# Shaping a minibinder for an antibiotic biosynthesis monooxygenase

The starting design is a 63-residue, three-helix minibinder that has no convincing predicted position on its target, an antibiotic biosynthesis monooxygenase from Oceanidesulfovibrio marinus.

Target sequence: MIVWHSLWQRRLVRAAHSHAKEHATRRPLMSNEPVIVLAMLKFKGPIPQSVLDYLPEVVAKTRAEEGCNSYVPHVPMDGEANQIYLHESWRSKEDLDIHLKTPHLQKLVEVAGPHLAADLDVTLWKSAL

Starting design: MTREEQIEIIFRLMERLAAKGLSPEEVLQAVRVVLKLYPGLGLDEEVVEDFARDVIREARERQ

A model of the two together, with the target as the first chain:
Amino acid sequence: MIVWHSLWQRRLVRAAHSHAKEHATRRPLMSNEPVIVLAMLKFKGPIPQSVLDYLPEVVAKTRAEEGCNSYVPHVPMDGEANQIYLHESWRSKEDLDIHLKTPHLQKLVEVAGPHLAADLDVTLWKSAL
Amino acid sequence: MTREEQIEIIFRLMERLAAKGLSPEEVLQAVRVVLKLYPGLGLDEEVVEDFARDVIREARERQ
Repeated sequence: MIVWHSLWQRRLVRAAHSHAKEHATRRPLMSNEPVIVLAMLKFKGPIPQSVLDYLPEVVAKTRAEEGCNSYVPHVPMDGEANQIYLHESWRSKEDLDIHLKTPHLQKLVEVAGPHLAADLDVTLWKSAL
Repeated sequence: MTREEQIEIIFRLMERLAAKGLSPEEVLQAVRVVLKLYPGLGLDEEVVEDFARDVIREARERQ
């Protein structure tokens, strides 16, 4: 009997494999350059209370990570708040990868994810200076 | 982190969301946050949504 998620894992690995070669040749990791994440979490309606209630915990736990330089959620200054803008700084890409495995990040995605609008935006940046 | 580890994160998130009764579109929306942090995987959203449909179907058949 074949375990259901080993079939799923094989399909996802095959799909990822067909695109992997472009990635491997273009971006050497030269140093521990800080990585900036700009994440616009747009919601289908007002920011859910469950998200607002969880924010203090995820912020505290994220800021406690050794690789986190800063982690700041923002809301609009005016009107109905239906989005959160996260401005994050990480010591390195490897430290961001560690963050993505944490239970507190995965819970944020679980709590917020079902309420997000399709036009959310998450991008990675380096300092221009 | 290896591509296999990145894919494992996405798969586990999909399983958790499917267990909560989300639609394929809702699962894709939640997973999209993580996909944008791993652009080198080369997983397009149509592929991810197809996998979400199958994960949801399996979760419902186990009930």

Nothing here is assayed: all structures and binding effects are computed. Each trial mutates the parent sequence, the best design so far, and only an improvement replaces it. Residues are the binder's unless assigned to the target.

## Trial 1: F51T

Q: What happens when a large aromatic in helix 3 becomes threonine?

A: Predicted affinity rises, and F51T is kept. The previously unplaced binder settles with T51 against target L12. A compact side chain probably fits this spot more easily than a ring.

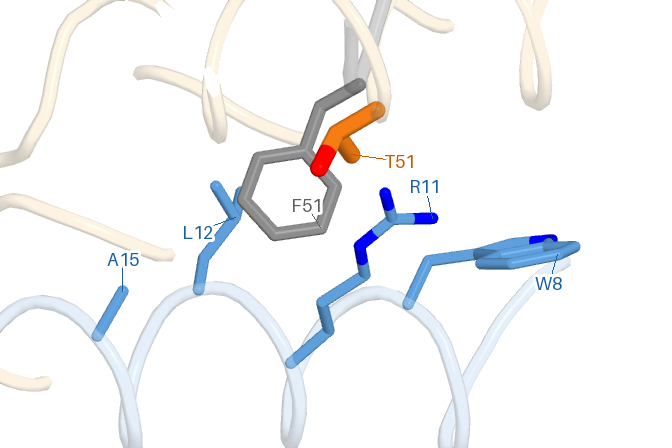
F51T beside target W8, R11, L12 and A15, with the old side chain gray, the new one orange and target residues blue. The close-ups each come from a single predicted structure, whose polar contacts are dashed; the text follows the consensus of the predictions, so the two can differ.

## Trial 2: M1F and E8M

Q: How does the binder fare with an aromatic N-terminus and one less acid in helix 1?

A: It is a far poorer predicted binder. In the parent sequence, M1 rests on target D97 and K101, and E8 hydrogen-bonds to target Q9. The variant has no reliable pose, and either mutation could be responsible.

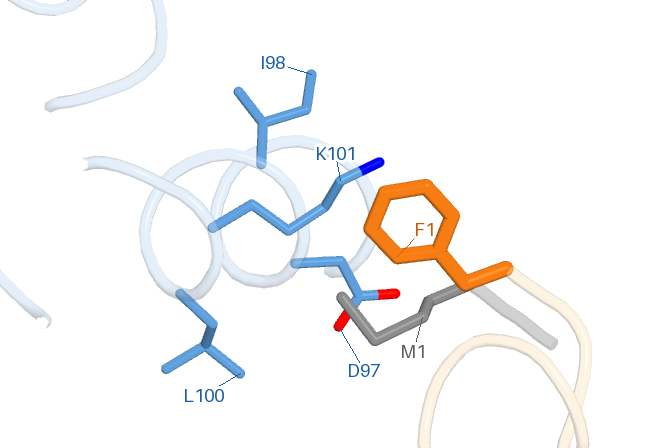
M1F with target D97, I98, L100 and K101.

## Trial 3: M1Q

Q: What does a polar amide do at the N-terminus?

A: M1Q is expected to hurt badly. The pose becomes uncertain, suggesting that methionine's packing on target D97 and K101 matters in this parent sequence.

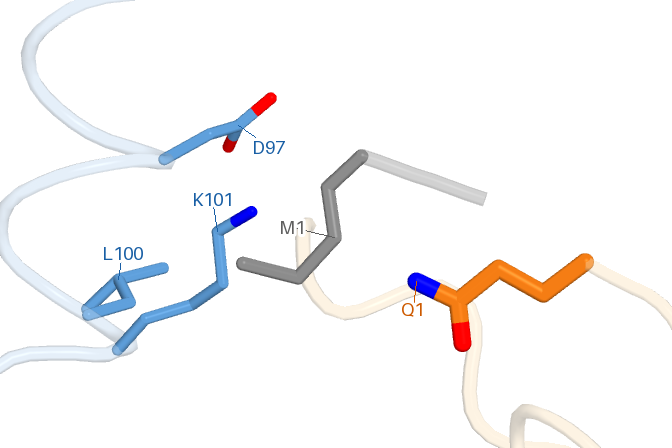
M1Q laid onto the earlier pose, near target D97, L100 and K101.

## Trial 4: R3Q and Q29N

Q: What follows from removing a charge in helix 1 and shortening an amide in helix 2?

A: Predicted affinity is higher, so both carry forward. Position 3 only grazes the target either way. N29 still packs on target L116, but its hydrogen bond moves from the target backbone at A117 to L116. R32 gains a backbone bond to target A118, while E5 loses its salt bridge to target K101. Neither mutation can be credited alone.

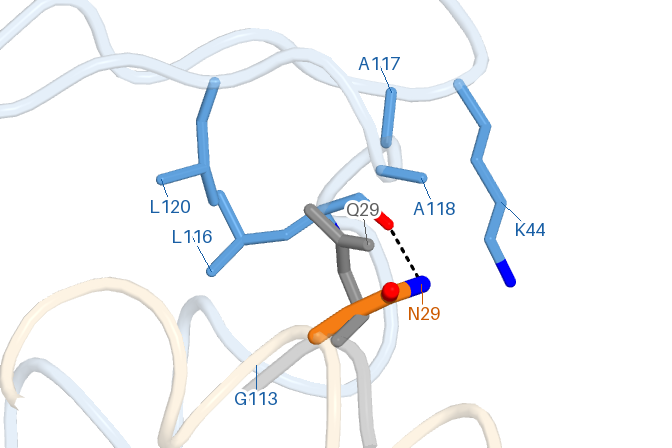
Q29N near target L116, A117 and A118.

## Trial 5: N29R and V34Q

Q: How do two longer polar side chains in helix 2 perform?

A: The pair is expected to help and joins the parent sequence. R29 gives up the backbone hydrogen bond but packs on target P114 as well as L116. Q34 reaches target V109, whereas valine had no lasting contact. The added packing may outweigh R29's proximity to the like-charged target K44.

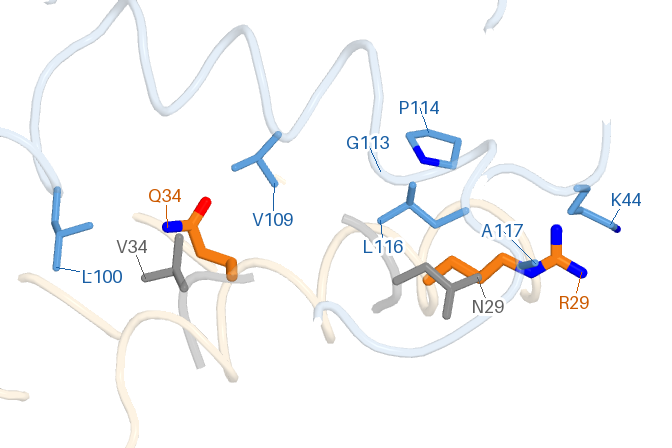
N29R and V34Q with target K44, V109, P114 and L116.

## Trial 6: M1W and R16M

Q: What comes of an N-terminal tryptophan and a methionine midway along helix 1?

A: Predicted affinity falls steeply. M1 had packed on target L100 and K101, and R16 had formed a salt bridge with target E110, which methionine cannot do. No dependable pose remains, and the two effects cannot be separated.

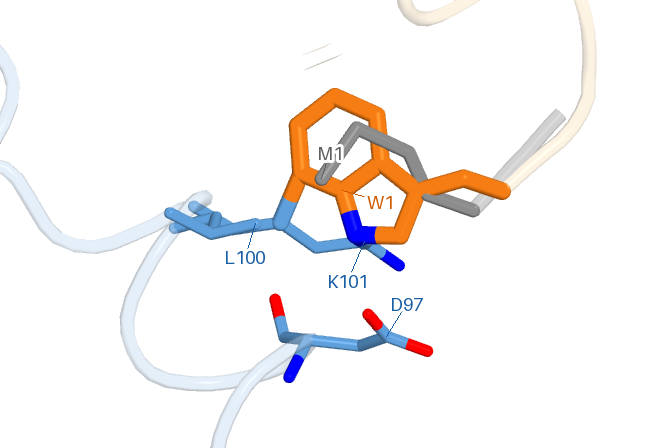
M1W near target D97, L100 and K101.

## Trial 7: L22Y

Q: What does tyrosine do in the loop after helix 1?

A: It makes a better predicted binder and is retained. Leucine touched only target P114. Tyrosine keeps that contact and also packs against and hydrogen-bonds to target H115. A ring with a polar tip plausibly suits this proline and histidine pair.

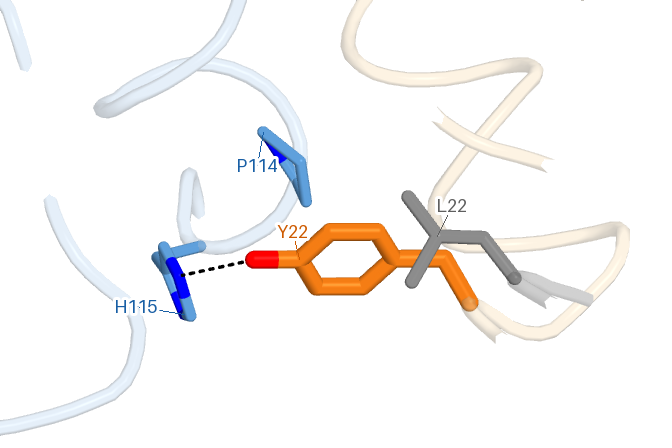
L22Y beside target P114 and H115.

## Trial 8: M1Q, I7V and K20Q

Q: What is the joint effect of these mutations at the N-terminus and in helix 1?

A: Together they are predicted to be helpful, and all are adopted. Q1 lets go of target K101, V7 covers target L12 and V13 as isoleucine did, and Q20 replaces a salt bridge to target E110 with a hydrogen bond. Y38 gains packing on target L100. The source of the benefit is unclear, but M1Q, damaging earlier, is tolerated in this setting.

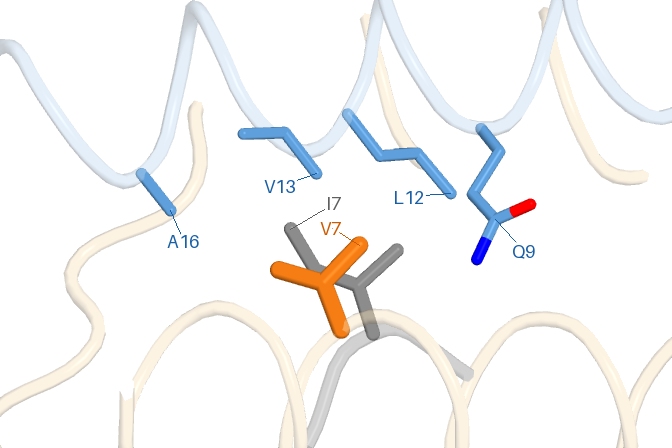
I7V with target Q9, L12, V13 and A16.

## Trial 9: F11I

Q: Does it matter whether this helix 1 position is aromatic?

A: F11I is predicted to be harmless but offers no gain, so F11 stays. Isoleucine keeps the contacts with target H5, W8 and L12 and adds Q9. Hydrophobic coverage seems sufficient without a ring.

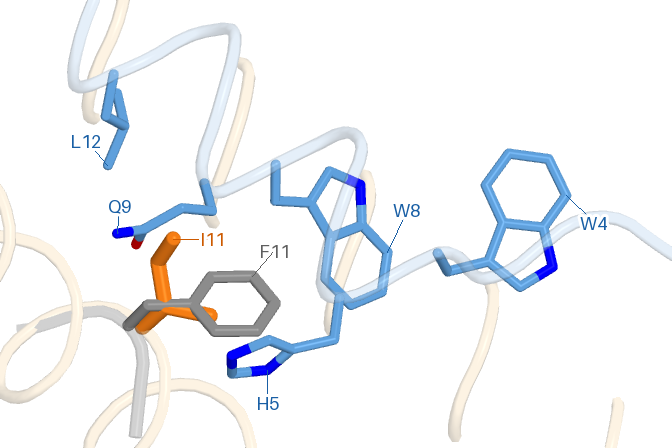
F11I near target H5, W8, Q9 and L12.

## Trial 10: Q3L, M14I and G42V

Q: What results from aliphatic substitutions in helix 1 and the loop after helix 2?

A: Predicted affinity hardly moves, and none is kept. L3 firms up a glancing contact with target A16, and I14 brushes target L12, where methionine had no regular partner. V42 packs on target H17 and H19, moving its backbone hydrogen bond from H19 to H17. Losses elsewhere, including E5's salt bridge to target K101, may offset these gains.

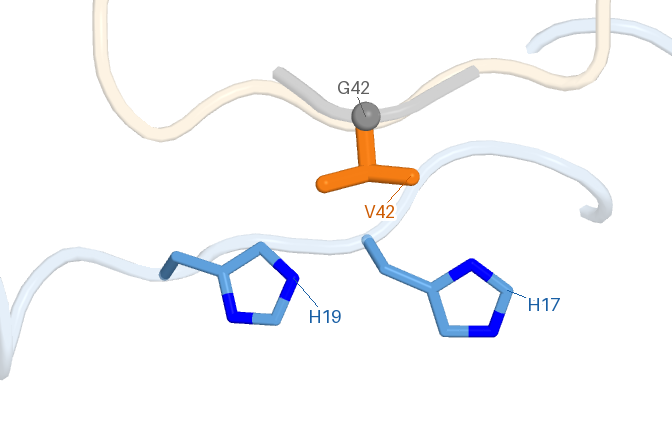
G42V beside target H17 and H19.

## Trial 11: G42V

Q: How does the loop mutation behave alone?

A: It is expected neither to help nor to hurt. Glycine's backbone hydrogen bond to target H19 gives way to valine packing on the same residue, apparently an even exchange. G42 remains.

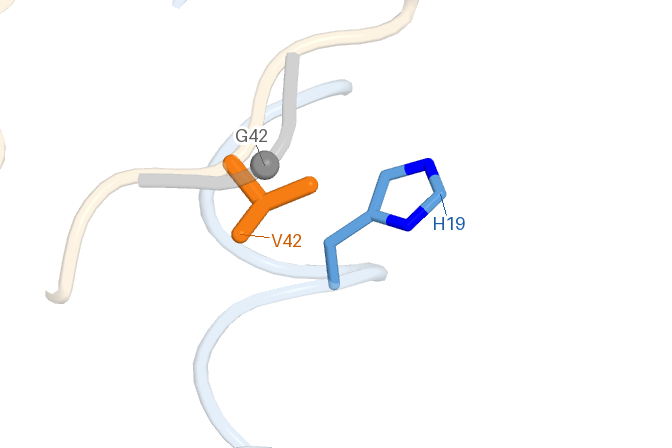
G42V next to target H19.

## Trial 12: D54E

Q: What does lengthening this helix 3 acid do?

A: Predicted affinity is about the same, and D54 stays. Glutamate still packs on target W8 but loses the salt bridge to target R11, so that charge pair appears dispensable.

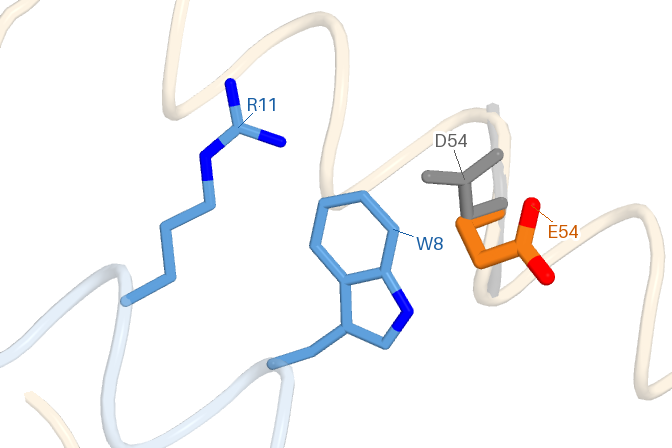
D54E with target W8 and R11.

## Trial 13: V55A

Q: What happens when this helix 3 valine is trimmed?

A: V55A is predicted to be very harmful, leaving no trustworthy pose. V55 makes no persistent target contact, so the interface offers no explanation. It may instead support the binder's own helix packing.

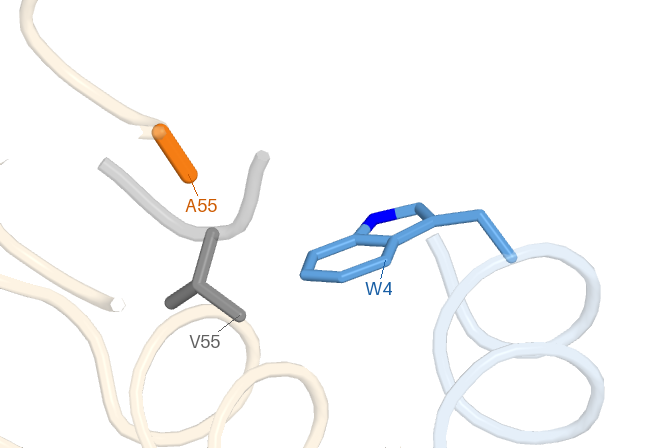
V55A laid onto the earlier pose, near target W4.

## Trial 14: F11I and G40D

Q: How does F11I combine with an acid in the loop after helix 2?

A: The pair leaves predicted affinity essentially unchanged and is not adopted. I11 again adds target Q9 to its contacts. D40 forms a salt bridge with target R26, where glycine had no stable contact. Since F11I alone is neutral, the bridge seems to add little.

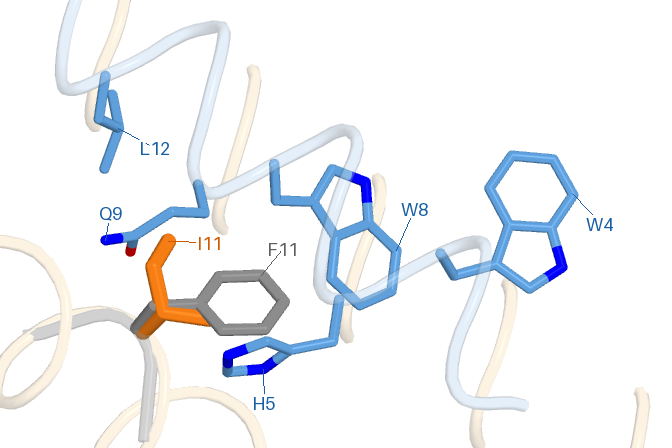
F11I with target H5, W8, Q9 and L12.

## Trial 15: V7I

Q: What does restoring isoleucine in helix 1 do?

A: The reversal is predicted to be harmless, and V7 stays. Both residues pack on target L12 and V13, which suggests that I7V contributed little in trial 8.

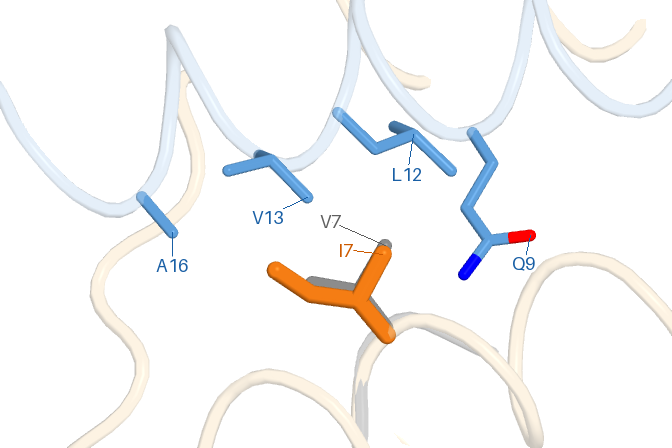
V7I near target L12 and V13.

## Trial 16: M14I and V55A

Q: How does V55A fare alongside a branched residue in helix 1?

A: Predicted affinity is lower, though the drop is smaller than with V55A alone. Position 14 has no consistent target contact before or after. A55 now touches target W8, but I9 loses target K101 and Q34 loses target V109. Weakened internal support remains a possible cause.

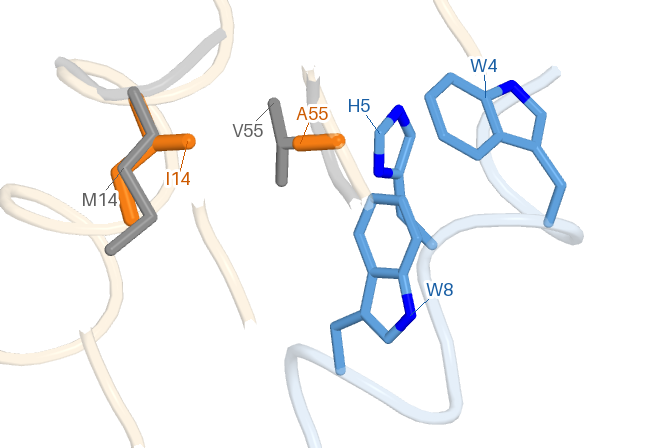
V55A and M14I with target W4, H5 and W8.

## Trial 17: L17R

Q: What happens with arginine late in helix 1, near a target glutamate?

A: The variant is a much poorer predicted binder, with no settled pose. L17 packs on target E110 and P114. Arginine could in principle pair with the acid, but this site probably needs a snug nonpolar side chain.

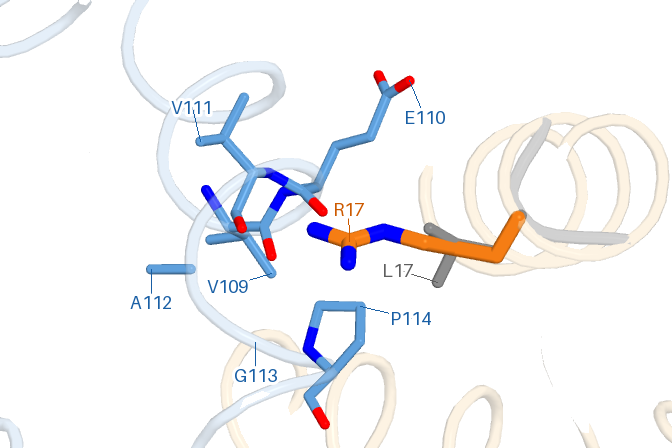
L17R laid onto the earlier pose, near target E110, G113 and P114.

## Trial 18: T51F

Q: What does phenylalanine do at position 51 in the current parent sequence?

A: Predicted affinity falls sharply. F51 touches target W8 and R11 as well as threonine's partner L12, yet F11 loses target L12, I9 loses target K101 and Q34 loses target V109. Consistent with trial 1, the ring probably disturbs the wider fit.

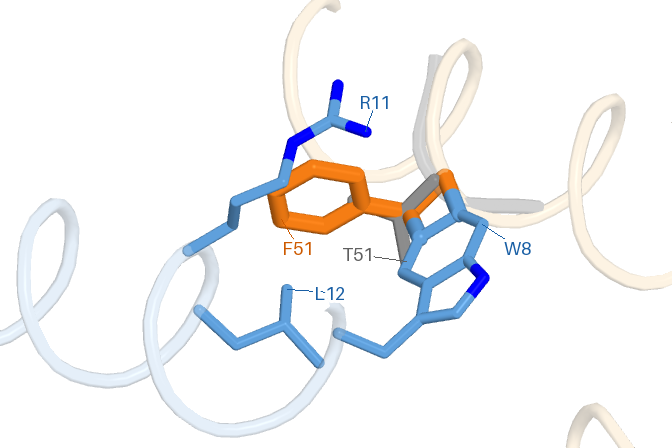
T51F beside target W8, R11 and L12.

## Trial 19: E58L

Q: What follows when an acid late in helix 3 becomes leucine?

A: E58L is expected to make little difference and is not kept. Glutamate rests on target W4, whereas leucine finds no regular partner, so this contact looks expendable.

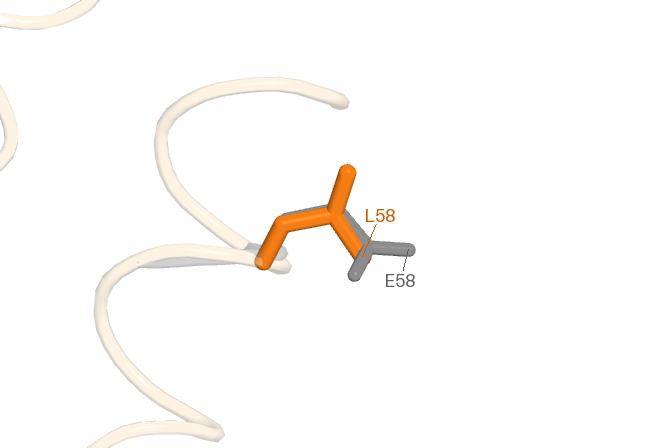
E58L, with the old binder laid onto the new pose and no target residue close enough to draw.

## What this target wants

The best design comes from trial 8 and carries M1Q, R3Q, I7V, K20Q, L22Y, Q29R, V34Q and F51T. It is a far better predicted binder than the start, with a confidently modelled interface.

Final design: QTQEEQVEIIFRLMERLAAQGYSPEEVLRAVRVQLKLYPGLGLDEEVVEDTARDVIREARERQ

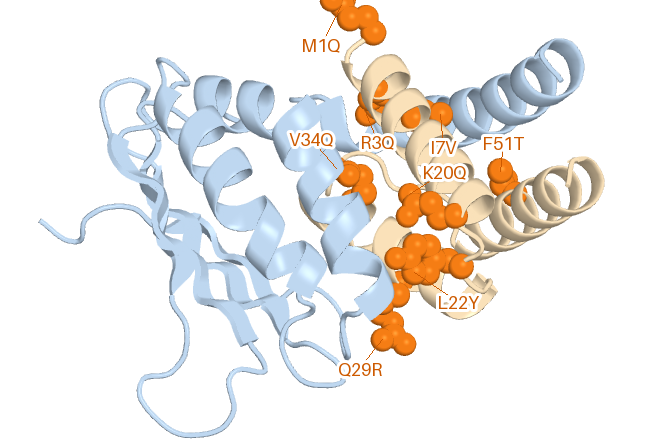
The final complex, with the target pale blue, the binder pale orange and side chains that differ from the start as orange spheres.

The predictions favor covering two target surfaces. On the helix bearing target W8, L12 and V13, they favor valine or isoleucine at binder position 7, phenylalanine or isoleucine at 11, and compact threonine at 51, with L43 packing alongside.

Around target E110, P114 and H115, they favor leucine at 17 and tyrosine at 22, whose ring packs while its hydroxyl can hydrogen-bond. R16 and Q20 supply polar partners for target E110, and R29, V33, Q34, L37 and Y38 extend the packing over target L100, V109, L116 and L120, although their individual contributions are untested.

The predictions argue against phenylalanine at 51, arginine at 17 and alanine at 55. Aromatics at position 1 appear only in poorly performing pairs, and glutamine there depends on context. Extra contacts from positions 40 and 42 bring no predicted gain.